Side-chain edits in a minibinder against the fumarate and nitrate reduction regulatory protein

The target was the fumarate and nitrate reduction regulatory protein from Hyphomicrobiales.

Target sequence: MLGTRSVIERLAQFLLNIGELYGDADGERIVVRRTITHGQIASMVGATRQWVTMKLDGFRKSGIISVTRQAIVIEKPDLLQTIVGREFDG

Starting binder sequence: SLSVEELIRAAESLDEAFSSDEGRESIARRLADNRDLREEFREAIRALLRSLRRAARSSSDPDDKERARSLYLRINDRIFDIFRWAKRLR

All structures and binding effects described here were computed, and none should be taken as an experimental finding.

The first candidate combined the binder edits p.Ala56Leu and p.Phe80Leu, which were predicted to impair binding greatly against the starting design, the initial reference. In helix 3, Ala56 had only grazed target Leu21, whereas Phe80 in helix 4 had lain against target Arg5, Gln13, Val84 and Phe88. No reliable complex emerged, so crowding at position 56 could not be distinguished from loss of the aromatic ring. Both edits were dropped.

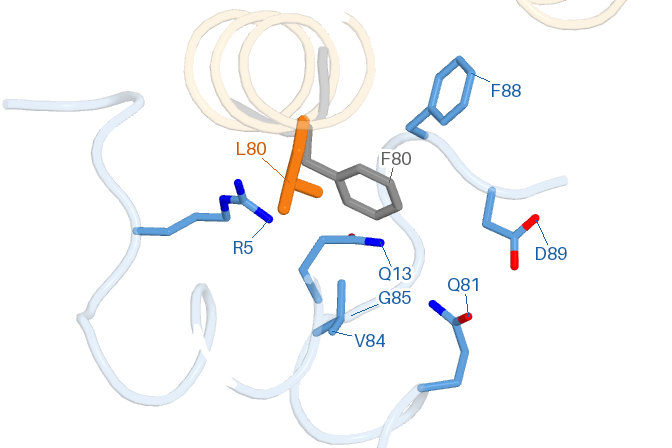
p.Phe80Leu overlaid on the reference pose near target Arg5, Gln13, Val84 and Phe88, with the old side chain gray, the new one orange and target residues blue. Throughout, dashed lines are the polar contacts of just the one model drawn; the discussion ignores those that don't recur across predictions.

The candidate with p.Asp77Phe, p.Phe80Leu and p.Phe83Ser had a higher predicted affinity than the reference. Asp77 had formed salt bridges with target Arg5 and Arg10; in a shifted pose, Phe77 rested on target Arg10 and Gln13. Leu80 now met target Glu9 and Arg10, while Ser83 kept the old ring's contact with target Phe88 but not Glu87. Covering the carbon-rich stems of polar side chains may have outweighed the lost charge pairing, although no edit was isolated. This candidate became the reference.

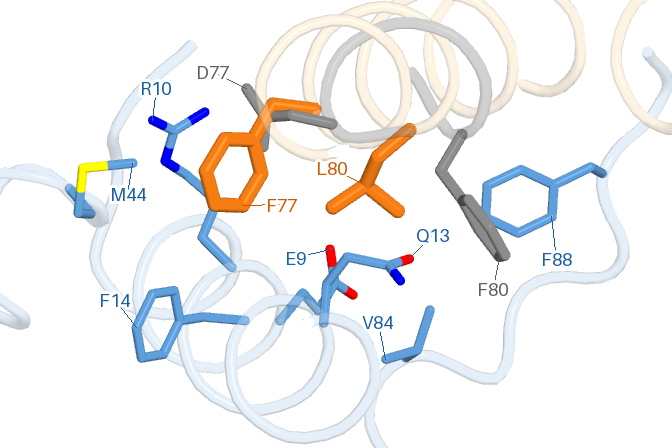
p.Phe80Leu and p.Asp77Phe with target Glu9, Arg10, Gln13 and Phe88.

Relative to the reference, p.Leu80Phe with p.Lys87Met greatly weakened the modelled association. The restored ring kept the leucine's partners and added target Val84, while Met87 lost the lysine's marginal contact with target Glu87. Elsewhere, binder Asn76 left target Gln13 and binder Ile79 left target Phe88. The larger ring may have fitted the shifted pose poorly, though the methionine could also have contributed.

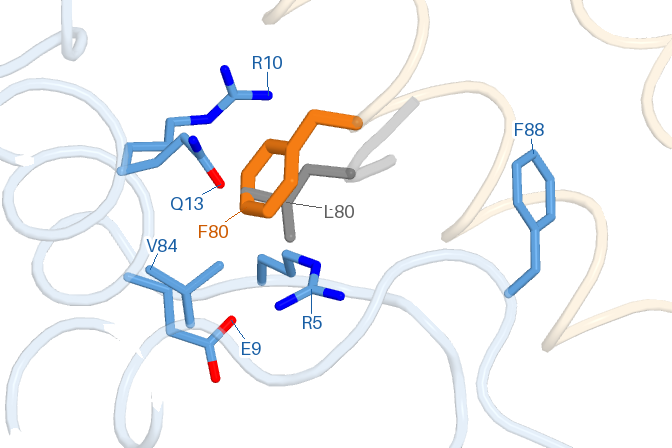
p.Leu80Phe with target Glu9, Arg10 and Val84.

In terms of predicted binding, p.Arg90Lys was neither a clear gain nor a clear loss, and it was not kept. The binder's terminal residue exchanged a salt bridge to target Asp89 for one to target Glu87, suggesting that either positive side chain could find a partner on the target's acidic tail.

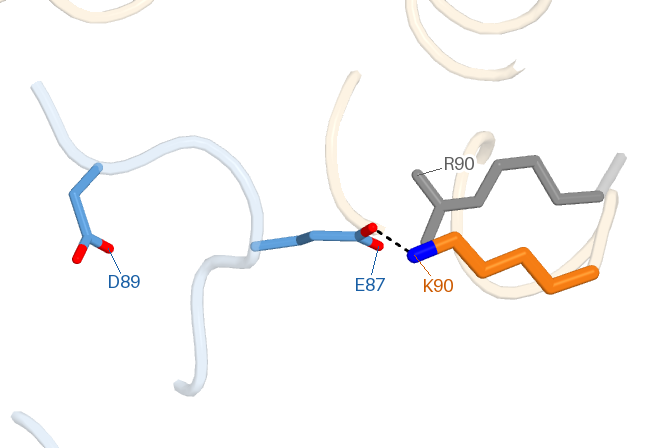
p.Arg90Lys with target Glu87 and Asp89.

Together, p.Arg57Glu, p.Arg69Phe and p.Leu73Thr were expected to impair binding severely. Arg57 in helix 3 had hydrogen-bonded to the backbone of target Glu20, Leu21 and Gly23 and paired with target Asp24. In helix 4, Arg69 had touched target Leu21 and Tyr22, and Leu73 target Asn17, Leu21 and Met44. The candidate could not be placed reliably. Charge reversal beside acidic residues was one plausible cause, and reduced nonpolar packing another.

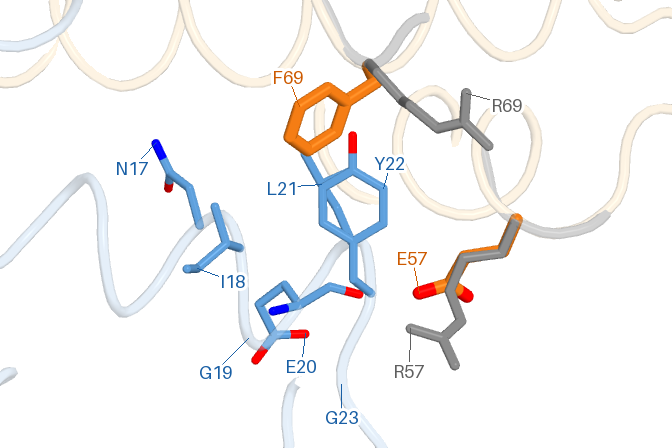
p.Arg57Glu and p.Arg69Phe overlaid on the reference pose near target Glu20, Leu21, Tyr22 and Gly23.

Computed affinity was far lower with p.Phe41Asp and p.Arg57Leu than for the reference, and no dependable arrangement was found. A leucine side chain could supply neither the hydrogen bonds nor the charge of Arg57. Phe41 in helix 3 had made no steady target contact, but an aspartate there might have disturbed the binder's own packing.

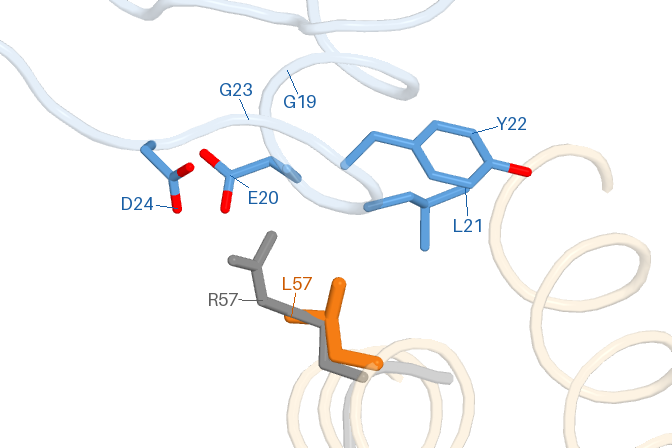
p.Arg57Leu overlaid on the reference pose near target Glu20, Leu21, Gly23 and Asp24.

Relative to the reference, p.Glu5Pro with p.Asn76Ser strengthened the predicted association. Asn76 in helix 4 had leaned on target Gln13 and Asn17, whereas the shorter serine hydrogen-bonded to that asparagine. Binder Phe77 also reached target Phe14, and binder Ser83 bonded to the backbone of target Phe88. Position 5 in helix 1 stayed clear of the target, so closer seating around the serine seemed the likelier, though unproven, explanation. Both edits were carried forward.

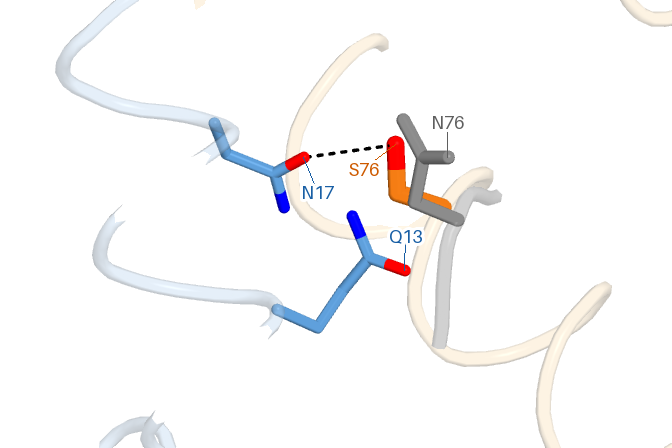
p.Asn76Ser with target Gln13 and Asn17.

For modelled binding, the combination of p.Arg42Gly, p.Arg84Ile and p.Trp85Glu was roughly neutral, and the reference stood. Gly42 retained little of the arginine's contact with target Phe88 but removed a positive charge near target Arg86. Ile84 gave up a salt bridge to target Glu9, while Glu85, unlike the tryptophan, touched target Leu2. Losses and gains, including new hydrogen bonds elsewhere, may have cancelled.

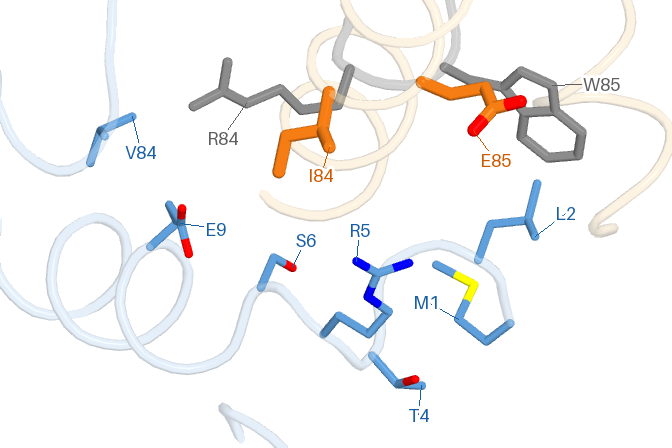
p.Arg84Ile and p.Trp85Glu with target Leu2, Ser6 and Glu9.

The edits p.Phe77His, p.Ile79Glu and p.Asp81Ile were predicted to harm binding greatly and left the binder's placement uncertain. Phe77 had covered target Arg10, Gln13, Phe14 and Met44, Ile79 had met target Phe88, and Asp81 had lacked a steady partner. Polar replacements at 77 and 79 probably suited these partly hydrophobic surfaces poorly.

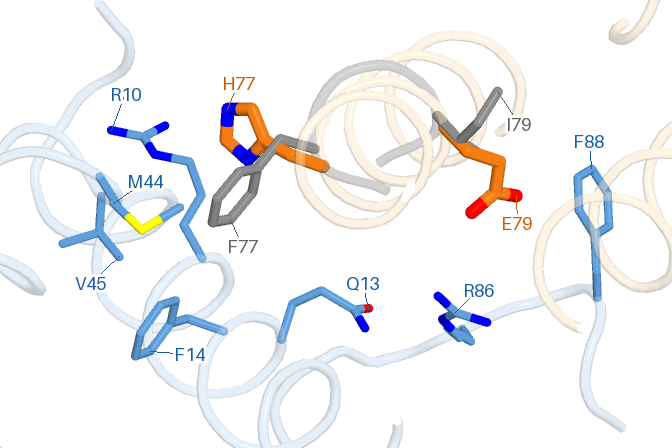
p.Phe77His and p.Ile79Glu with target Arg10, Phe14, Met44 and Phe88.

The candidate bearing p.Lys87Leu and p.Arg88Tyr had about the same computed affinity as the reference and was set aside. Neither original residue had steadily engaged the target, nor did Tyr88. Leu87 lay along target Phe88, Asp89 and Gly90, but binder Ile79 lost target Phe88, so packing on the tail appeared merely redistributed.

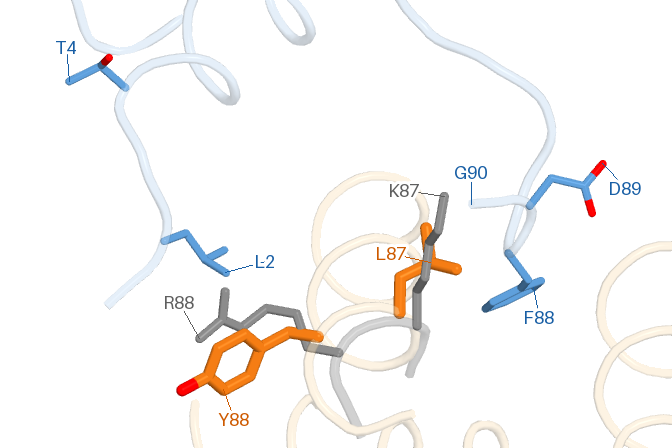
p.Lys87Leu and p.Arg88Tyr with target Leu2, Phe88, Asp89 and Gly90.

Compared with the reference, p.Arg57Ile, p.Asp81Asn and p.Ser83Thr sharply weakened the predicted association, yielding no trustworthy complex. Isoleucine could not reproduce the polar bonds of Arg57 to the target segment from Glu20 to Asp24. Asp81 had no steady contact to lose, but a branched threonine might also have upset the fit of Ser83 against target Glu87 and Phe88.

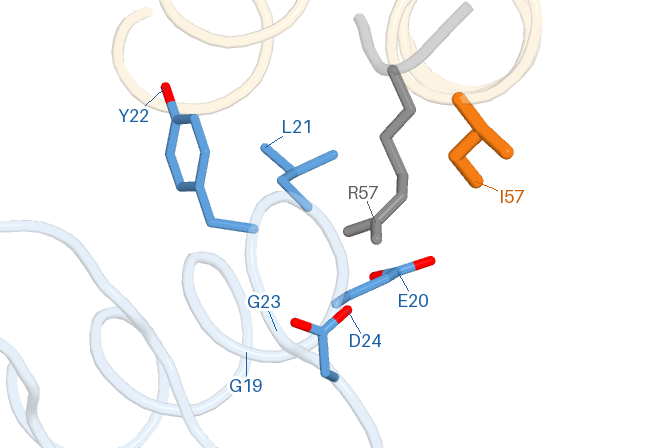
p.Arg57Ile with target Glu20, Leu21, Gly23 and Asp24.

In terms of expected binding, p.Phe41Tyr with p.Arg53Tyr was a large step backward. In this reference, Phe41 touched target Phe88, and Arg53 in helix 3 held target Glu20 through a salt bridge and a backbone hydrogen bond. Without a credible pose, either the lost charge at 53 or the added hydroxyl at 41 could have been responsible.

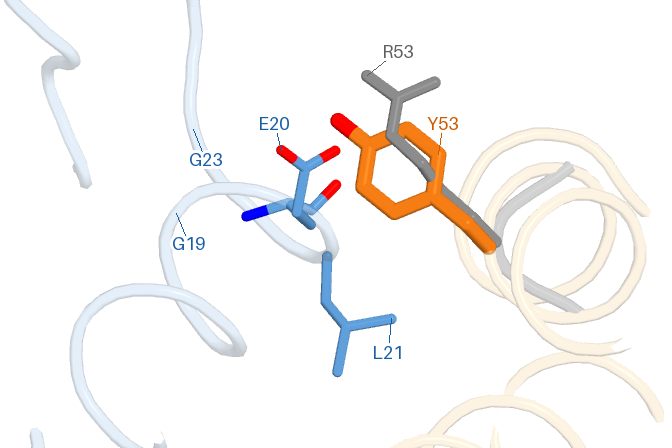
p.Arg53Tyr overlaid on the reference pose near target Glu20 and Leu21.

The pair p.Arg69Met and p.Ile79Val was predicted to impair binding severely. Met69 still lay against target Leu21 and Tyr22 but lacked the arginine's hydrogen bond to that tyrosine. The shorter Val79 no longer reached target Phe88, which also lost binder Leu31 and Arg38. Both the missing bond and the looser enclosure of this ring may have mattered.

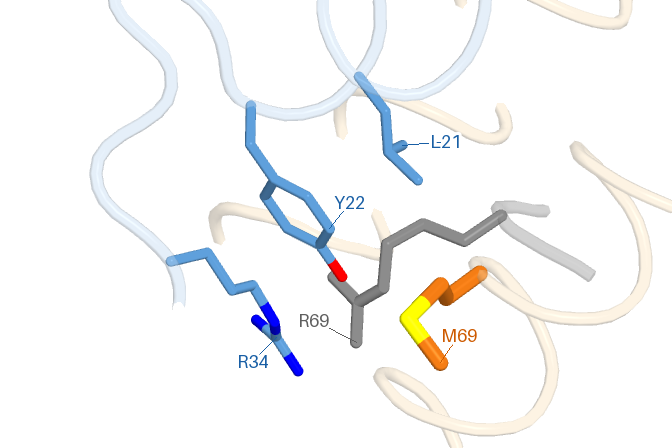
p.Arg69Met with target Leu21, Tyr22 and Arg34.

With p.Leu31His, p.Arg42Gln and p.Arg53Met, modelled affinity fell far below that of the reference, and the binding geometry was unresolved. Leu31 in helix 2 and Arg42 in helix 3 had both bordered target Phe88. Histidine may have made that pocket too polar, while methionine could not replace the salt bridge from Arg53 to target Glu20.

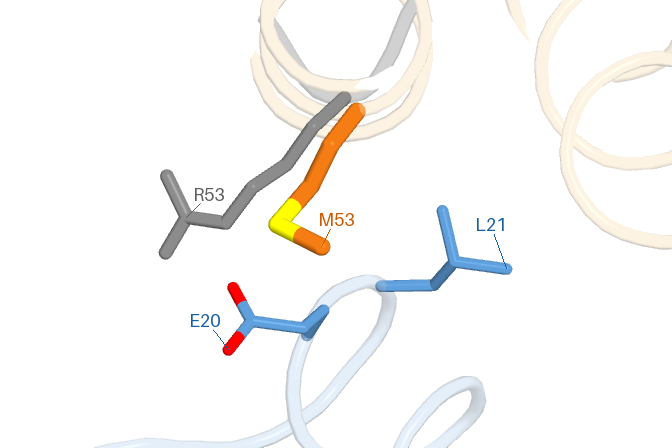
p.Arg53Met overlaid on the reference pose near target Glu20 and Leu21.

Relative to the reference, p.Asp21Pro, p.Arg24Ala and p.Leu73Val left the predicted association essentially unaltered and were not adopted. Positions 21 and 24 in helix 2 remained outside the interface. Leu73 had touched target Phe14, Asn17, Leu21 and Met44, of which valine kept only Met44. The contacts did not clearly explain why this loss was tolerated.

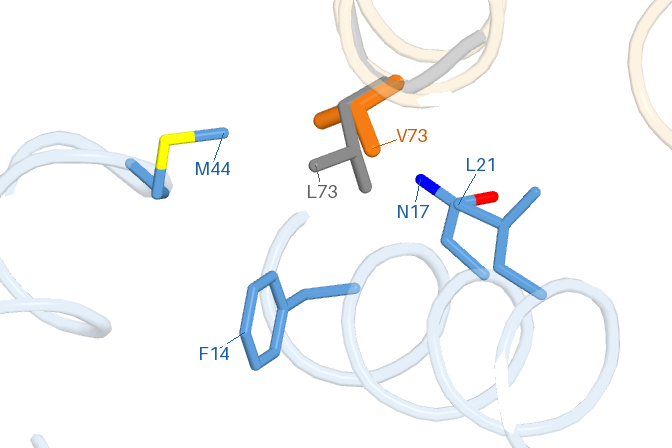
p.Leu73Val with target Phe14, Asn17, Leu21 and Met44.

For computed binding, p.Arg57His was a step backward from the reference. Histidine preserved packing against target Leu21 but lost the backbone hydrogen bonds and the salt bridge to target Asp24. This isolated edit suggested that the site, where a target helix ran into a loop, needed the reach, charge and hydrogen-bond donors of arginine.

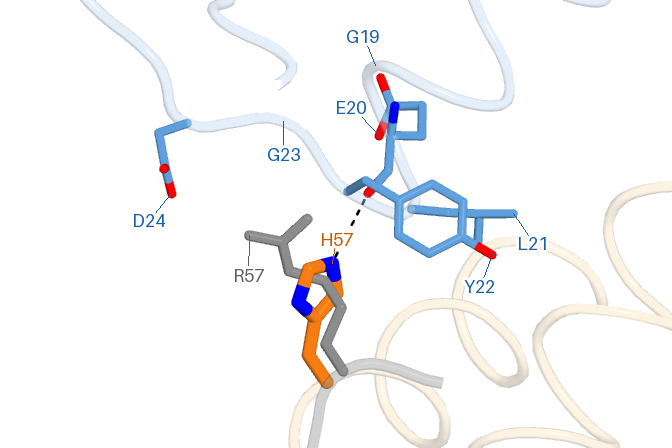
p.Arg57His with target Glu20, Leu21, Gly23 and Asp24.

On its own, p.Tyr72Trp was expected to damage binding greatly. Tyr72 in helix 4 had rested against target Asn17 and Leu21. The bulkier indole may not have fitted there, although no reliable pose was available to show this.

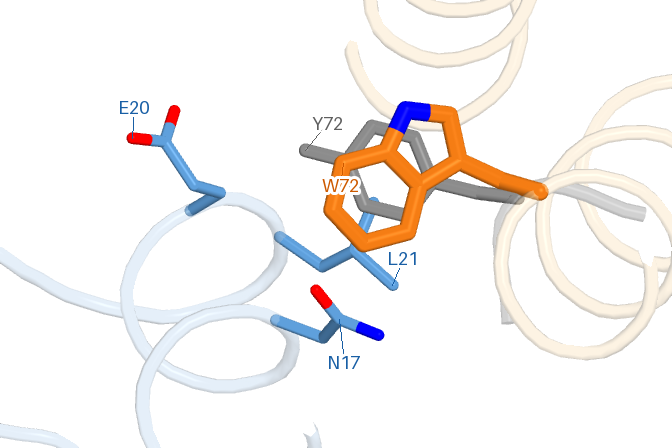
p.Tyr72Trp with target Asn17, Glu20 and Leu21.

The predicted affinity of the p.Leu73Phe candidate was higher than that of the reference. Phenylalanine kept the leucine's contacts with target Phe14, Asn17, Leu21 and Met44 and extended to target Ile18. The ring probably filled this largely hydrophobic patch in a way that neither leucine nor valine could. The edit was carried forward.

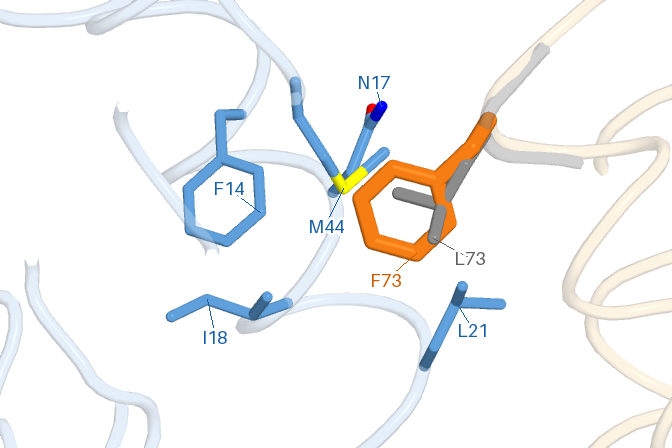
p.Leu73Phe with target Phe14, Asn17, Ile18, Leu21 and Met44.

In terms of modelled binding, p.Arg46Tyr with p.Arg53Val was a setback. Tyr46 in helix 3 replaced a salt bridge to target Glu87 with a hydrogen bond and removed a like charge near target Arg86. Val53 only brushed target Glu20 and Leu21, and binder Arg57 lost its hold on that leucine. Losing the pairing with target Glu20 was a plausible cause, though Arg53 was never edited alone.

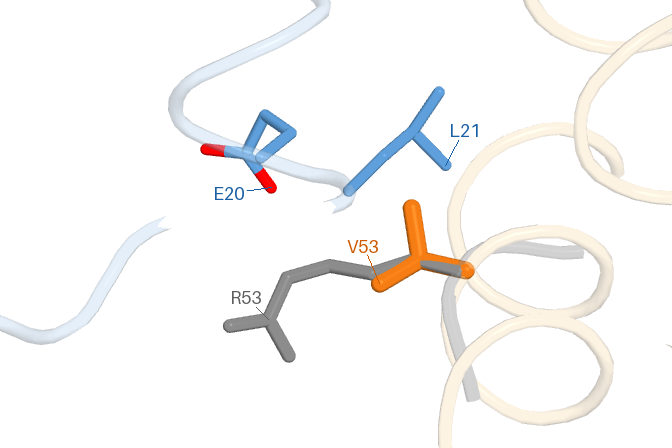
p.Arg53Val with target Glu20 and Leu21.

The best design overall carried p.Glu5Pro, p.Leu73Phe, p.Asn76Ser, p.Asp77Phe, p.Phe80Leu and p.Phe83Ser. Its interface was modelled with confidence, and it was predicted to bind far better than the starting design.

Final binder sequence: SLSVPELIRAAESLDEAFSSDEGRESIARRLADNRDLREEFREAIRALLRSLRRAARSSSDPDDKERARSLYFRISFRILDISRWAKRLR

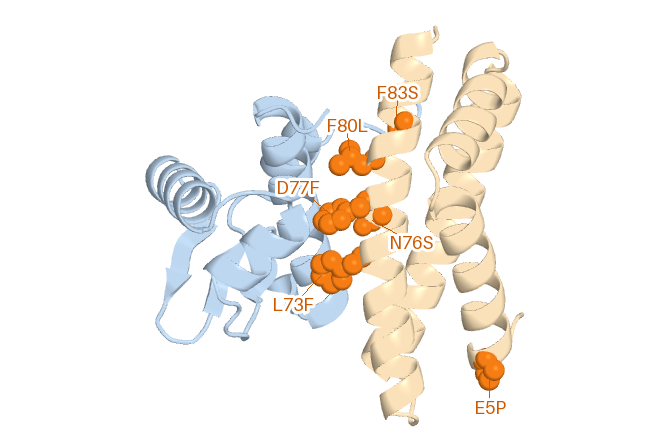
The final complex, with the target pale blue, the binder pale orange and side chains differing from the start as orange spheres.

Against this target, the predictions favored a binder whose helix 4 presented Phe73 and Phe77 to the patch around target Phe14 and Met44, with tyrosine retained at 72, a small hydrogen-bonding serine at 76 and leucine at 80. Among the adopted edits, only p.Leu73Phe was shown to help by itself. The predictions also favored enclosing target Phe88 with the binder's nonpolar Leu31, Phe41, Ile79 and Ile82, with Ser83 bonding to its backbone. Arginines at binder positions 53, 57 and 69 supplied the polar anchors to the target segment from Glu20 to Asp24. Replacing binder Arg57 or placing tryptophan at 72 was disfavored, as were, on the weaker evidence of combined edits, removing binder Arg53 or Arg69 and making the pocket for target Phe88 looser or more polar.